# Side-chain chemistry at a binding site on DsbD

This site asks a binder to cover hydrophobic side chains and pair with a strand's polar backbone while accommodating nearby charges of both signs. The target was the cytochrome c-type biogenesis protein DsbD, a protein-disulfide reductase from an uncultured Gammaproteobacteria bacterium.

Target sequence: MLAKAQSNNQVVMLDFYADWCISCKELERFVFSNVTVVSEMKNVIALQADVTANDATDKALMARFNIIGPPGILFFKDGVENRSQRIVGEINAQDFLKHLNNSK

Starting 66-residue minibinder: QSFWEVLLEYVKEKAKGKGIEFDPDELPTKAYDKGNILIREYKNMRVEFYIDKNGWIRKIDVIKKN

Predicted complex (target, then binder):
């Protein structure tokens, strides 16, 4: 998986999450677990950044990626972020699938 | 250019929280899998990427060596 992902055109999704974030839990439950979303994500590297502790390490990570806090979903292609693709609010599975298709 | 830049920046911040200065350009000395855990060994640390049933990286652990 990671060795194959070293080829060009690899999409990475970075999901900022916290246990205290109700919208994050709704995303997990109704969007990320949706079977069509799971299928469409097969060729995407999905990384969850758990910032529940909100400690210095978590704050540094959020600052590095220029976000204030969860929920935040960022998309990268070959290590370069497409800032226009960020999802910083609520989204349903259907709209997420449309958004994901545009990440290509 | 590599997709690894995002992952290695995450690793760098986690290592810093454990007092390890990690160079993202450093190559691992070993790379292997242990079940659902992808492991990259470095000179002074081991990095473990925990992969769930859908292929998501749910956790990244940095473990200090020596």
């Amino acid at each position: 998986m990671l060795a194959k992902a070293q080829s060009n055109n690899q999409v990475v999704m970075l999901d900022f999450y916290a246990d205290w974030c109700i919208s994050c839990k709704e995303l997990e439950r109704f969007v990320f677990s949706n079977v069509t979303v799971v299928s469409e994500m097969k060729n995407v590297i999905a990384l969850q950044a758990d910032v529940t502790a909100n400690d210095a390490t978590d704050k540094a990570l959020m600052a590095r990626f220029n976000i204030i806090g969860p929920p935040g979903i960022l998309f990268f292609k070959d290590g370069v972020e497409n800032r226009s693709q960020r999802i910083v609010g609520e989204i349903n599975a259907q709209d997420f699938l449309k958004h994901l298709n545009n990440s290509k | 250019q590599s997709f690894w830049e995002v992952l290695l920046e995450y690793v760098k911040e986690k290592a810093k929280g454990k007092g390890i200065e990690f160079d993202p350009d450093e190559l691992p000395t070993k790379a292997y899998d242990k079940g659902n855990i992808l492991i990259r060994e470095y000179k002074n640390m081991r990095v473990e990427f925990y992969i769930d049933k859908n292929g998501w990286i749910r956790k990244i652990d940095v473990i200090k060596k020596n």

All structures and outcomes here came from computation, and none was measured. Each variant was made from, and compared with, the best design so far, called the incumbent.

## The aromatic contacts

The first variant changed Y to F at position 10 and W to Y at position 56, and the predicted call was far worse. In the binder's first helix, Y10 had rested on target L47, A49 and L61, while W56, in its fourth strand, had covered target M13, F32, M41 and A46. The variant could not be placed reliably, so its contacts were unknown. Either the missing hydroxyl or the smaller ring could have been responsible.

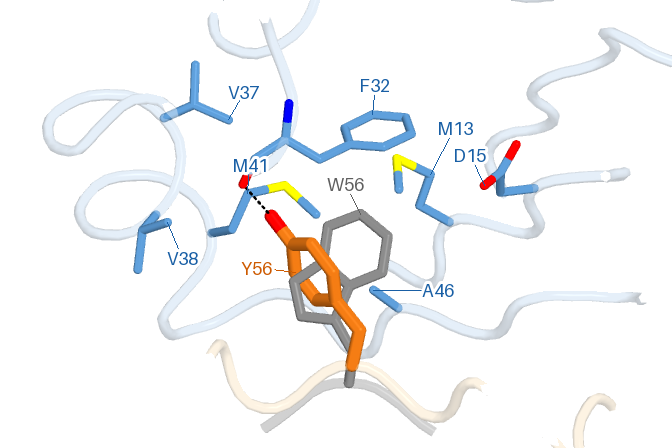
W to Y at position 56 is shown near target M13, F32, M41 and A46, with the old side chain gray, the new one orange and target residues blue. The close-ups each come from a single predicted structure, whose polar contacts are dashed; a bond that most other predictions lack is treated as absent in the text.

Carrying F to Q at position 3 and I to S at position 60, the binder was impaired in predicted binding. Its F3, early in the first helix, had touched target L2, A5, Q6, Q10 and V12, whereas glutamine reached only Q10. In the fourth strand, serine lost isoleucine's contact with target L47. Both changes replaced hydrophobic surface with polar groups, and their effects could not be separated.

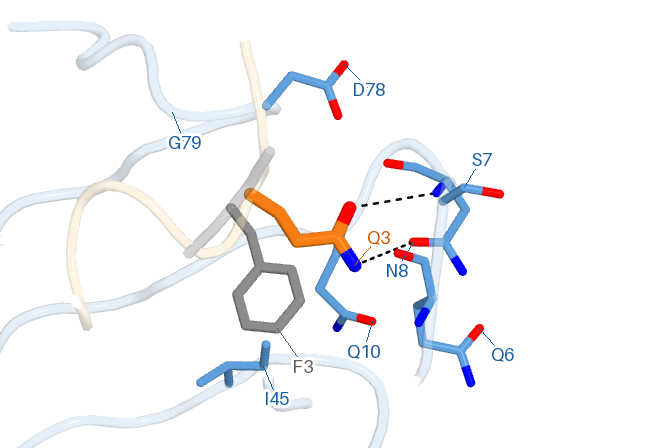
F to Q at position 3 is shown near target Q6, Q10 and I45.

The variant with F to A at position 3 was predicted to bind more tightly than the incumbent. Alanine lay against target A5 and Q10 and formed a backbone hydrogen bond with A5. Binder S2 gained a backbone bond to target D78, while binder V6 and Y10 reached target G79 and L14, respectively. Removing the ring may have let the helix settle closer. This became the incumbent.

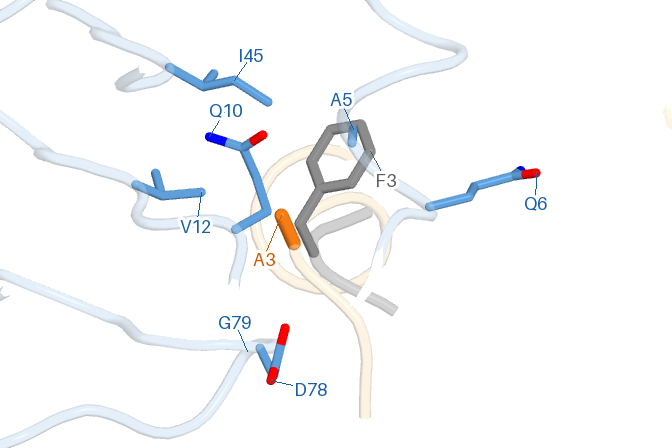
F to A at position 3 is shown near target A5, Q6, Q10 and V12.

## The charged contacts and the periphery

With E to D at position 13 and R to K at position 58, predicted binding worsened sharply. Binder E13, in the first helix, had lain against target L61 and R64; the shorter aspartate traded that packing for a salt bridge to R64. In the fourth strand, lysine kept arginine's salt bridge to target E28 and its contact with Q48. Small contacts appeared elsewhere, but binder S2 lost its bond to target D78. Neither change could be blamed individually.

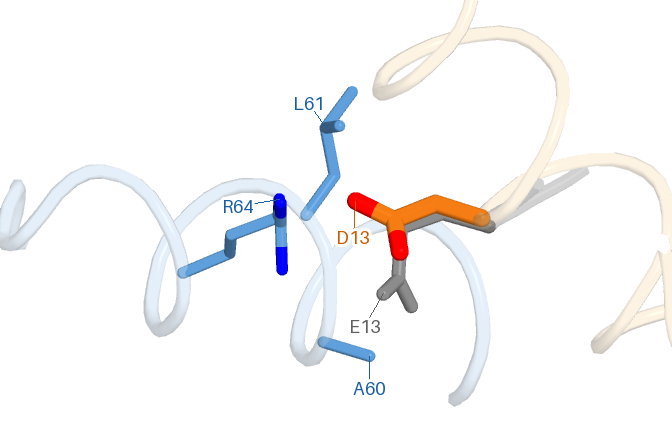
E to D at position 13 is shown near target A60, L61 and R64.

In the model, R to E at position 58 moved binding downward. Glutamate lost the salt bridge to target E28 and only grazed Q48, and the bond from binder S2 to target D78 also disappeared. Placing one acid near another plausibly added repulsion.

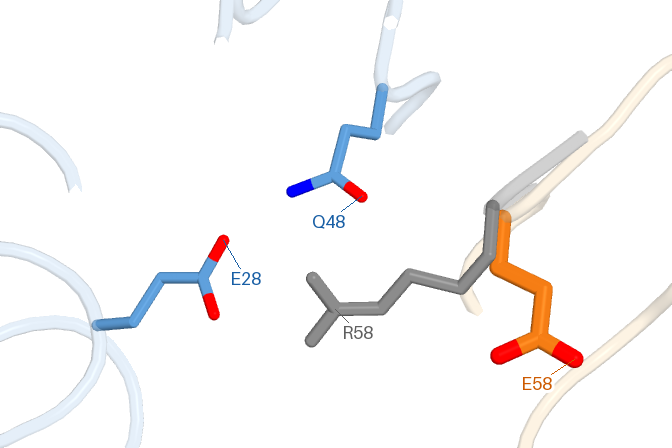
R to E at position 58 is shown with target E28 and Q48.

The binder was next modified by L to F at position 38 and N to E at position 54, and its computed affinity held about steady. In the second strand, phenylalanine rested on target L2 as leucine had. In a loop, glutamate only brushed target V38, which asparagine had lain against. These positions seemed tolerant, though the effects might have cancelled. The incumbent stayed.

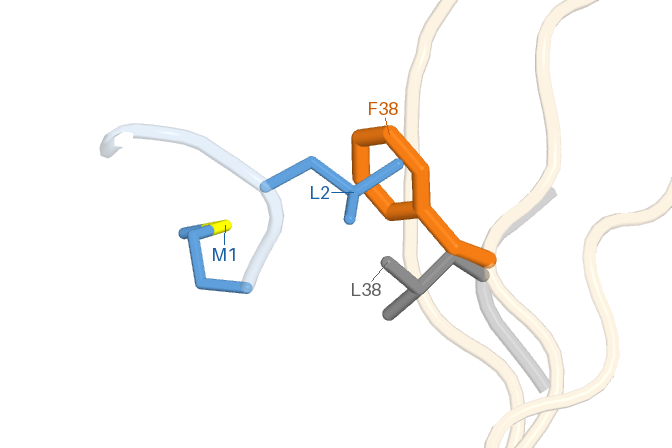
L to F at position 38 is shown with target M1 and L2.

For R to I at position 58, the predicted call was worse. Isoleucine could not form a salt bridge with target E28 and scarcely reached Q48. Since an uncharged residue also did poorly, losing the attraction seemed costly even without repulsion.

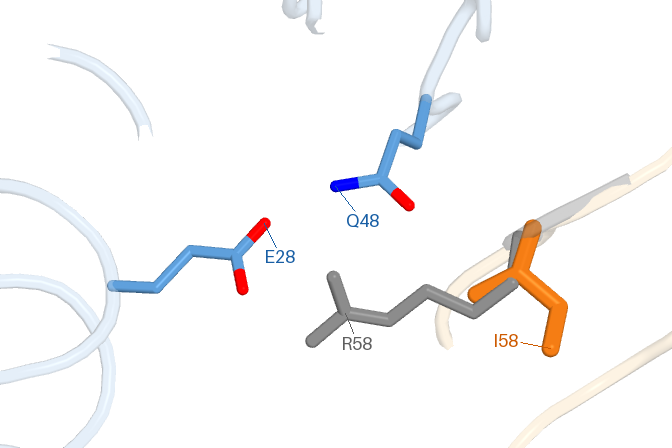
R to I at position 58 is shown with target E28 and Q48.

## The helix face and the neighboring strand

Carrying W to L at position 4 and Y to I at position 10, the binder showed improved predicted binding. Leucine kept tryptophan's packing and backbone bond with target A5, and touched Q6 instead of L2. Isoleucine retained target L14 and L61 but exchanged L47 and A49 for F65. Binder V6 and I60 lost their respective contacts with target G79 and L47. Smaller aliphatic side chains may have fitted this face better, though neither change was isolated. Both were carried forward.

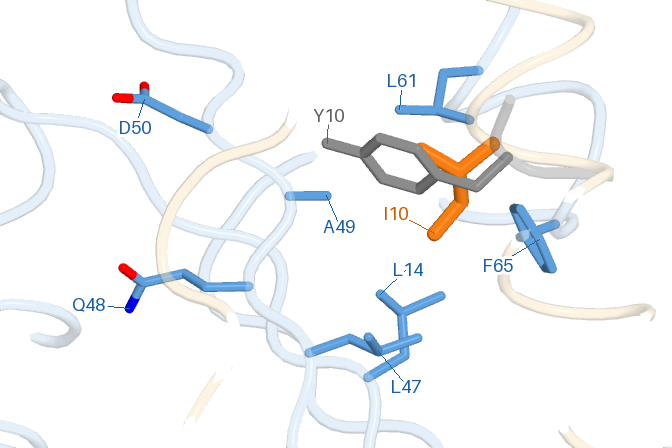
Y to I at position 10 is shown among target L14, L47, A49, L61 and F65.

The variant with R to L at position 58 was expected to bind far less tightly than the new incumbent. Leucine still lay against target Q48 but lost arginine's hydrogen bond to it and the salt bridge to E28. Binder N54 also left target V38. Packing alone apparently could not replace those polar interactions.

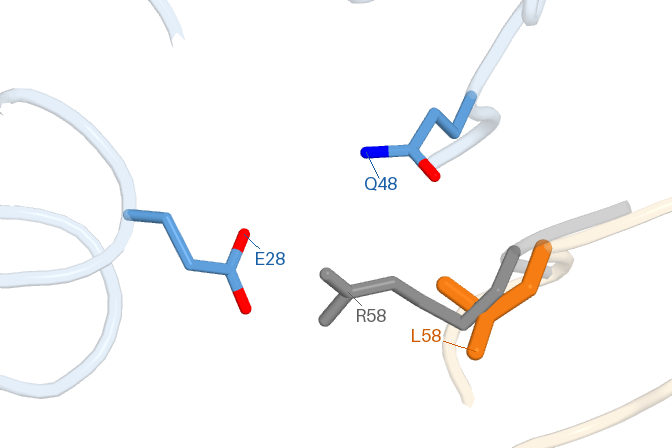
R to L at position 58 is shown with target E28 and Q48.

Predicted binding held with E to D at position 9, in the first helix. Aspartate gave up glutamate's packing against target R64 but preserved the salt bridge, and binder V6 regained target G79. Charge seemed to matter more than length here. The change was not kept.

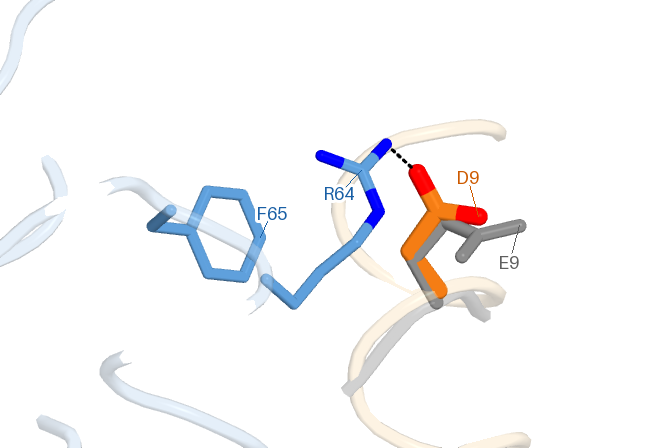
E to D at position 9 is shown with target R64 and F65.

After V to T at position 6, modelled binding moved steeply downward. Valine had reached from the first helix to target F65 and F76; threonine kept only F65, and binder E9 lost its packing on target R64. The two side chains are similar in shape, so the likely cost was a hydroxyl placed against hydrophobic rings.

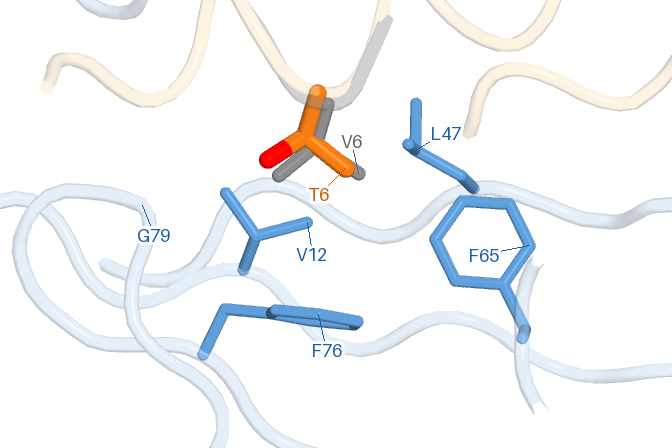
V to T at position 6 is shown among target V12, L47, F65 and F76.

When the binder was modified by V to I at position 6, its predicted affinity stayed about level. Isoleucine kept target F65 and F76 and added G79. The patch evidently had room for another carbon without rewarding it, and valine remained.

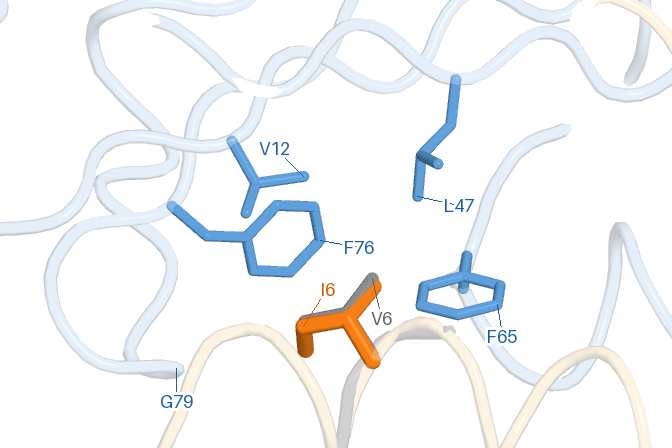
V to I at position 6 is shown among target F65, F76 and G79.

## The helix tip and the surface charges

For L to S at position 4, the predicted call was no real difference. Serine kept target Q6 but lost leucine's packing on A5, and the backbone bonds from binder positions 3 and 4 to that residue disappeared. Those contacts therefore looked dispensable. The incumbent stayed.

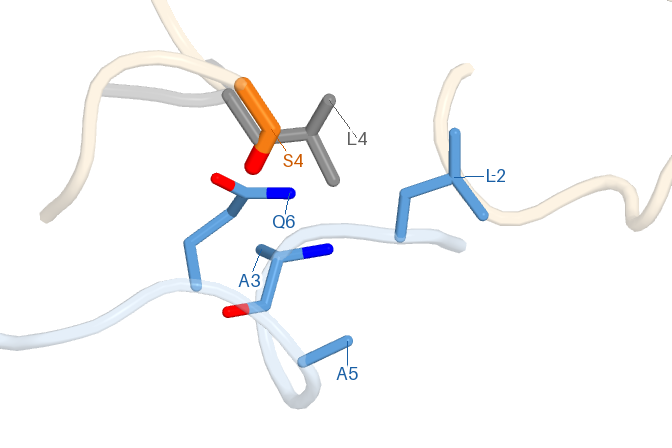
L to S at position 4 is shown near target L2, A5 and Q6.

Carrying S to K at position 2, the binder improved in predicted binding. Serine had by then only skimmed target A5, D78 and G79, whereas lysine lay against D78. The backbone bonds to target A5 were again lost. A positive charge beside an aspartate may have helped, although no salt bridge was seen. This became the incumbent.

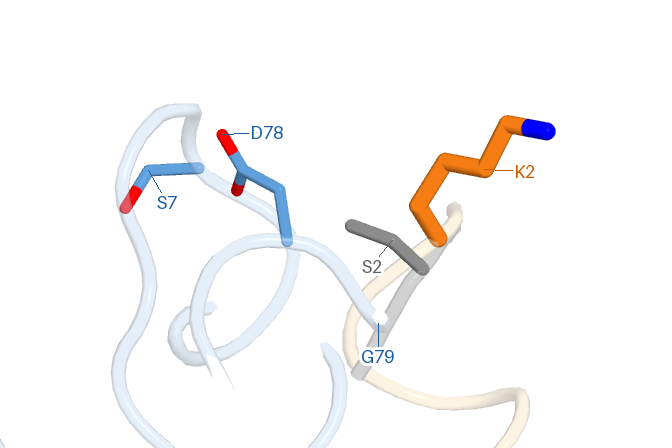
S to K at position 2 is shown near target S7, D78 and G79.

The variant with E to K at position 5 and E to D at position 9 was predicted to bind more tightly. Binder E5, in the first helix, had made no lasting contact, and lysine only grazed target G79. Binder D9 kept both packing and a salt bridge with target R64. Elsewhere, binder V6 reached target L47, binder E13 formed a salt bridge with target R64, and binder F49 met target L2. The earlier neutral result for aspartate pointed toward the lysine, but that was on a different incumbent, and the lysine's own contact explained little. Both changes were kept.

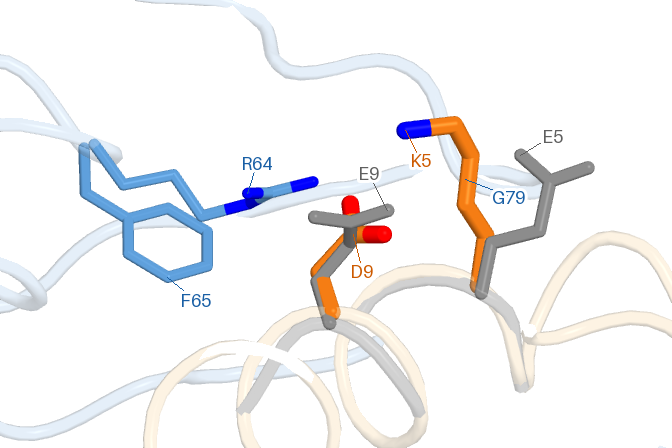
E to D at position 9 and E to K at position 5 are shown with target R64, F65 and G79.

With R to K at position 58, predicted binding held. Lysine preserved the salt bridge to target E28 and added packing on Q48, suggesting that either positive residue would serve. It also cast suspicion on the aspartate at position 13 in the earlier paired variant, though the background had since changed. Arginine remained.

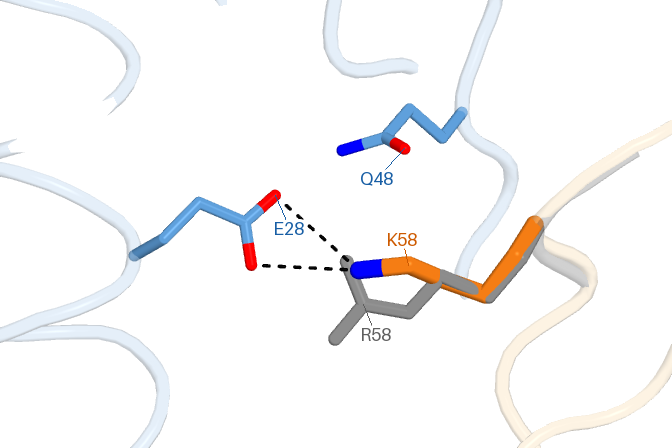
R to K at position 58 is shown with target E28 and Q48.

## The assembled interface

The best design carried K2, A3, L4, K5, D9 and I10. It was predicted to bind far better than the start, with a confidently modelled interface.

Final sequence: QKALKVLLDIVKEKAKGKGIEFDPDELPTKAYDKGNILIREYKNMRVEFYIDKNGWIRKIDVIKKN

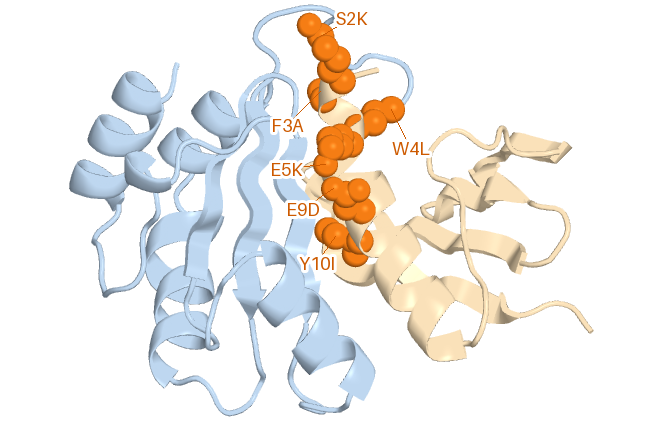
The final complex is shown with the target pale blue, the binder pale orange and side chains that differ from the start as orange spheres.

The predictions favored an aliphatic helix face, with binder V6, L7 and I10 covering target L14, L47, L61, F65 and F76. Position 6 accepted valine or isoleucine. Binder W56 covered target M13, F32, M41 and A46, while the backbone of binder I57 paired with target A46 and Q48; neither was tested alone.

Around that core, the predictions favored arginine or lysine at position 58 facing target E28, and either acid at position 9 with glutamate at 13 facing target R64. At the helix tip they favored alanine at 3 and lysine at 2, beside target D78, while position 4 was permissive. They argued against a hydroxyl at 6, an acidic or aliphatic residue at 58, and the bulky phenylalanine at 3. Binder K12 remained near the like charge of target R64, a possible liability that went untested.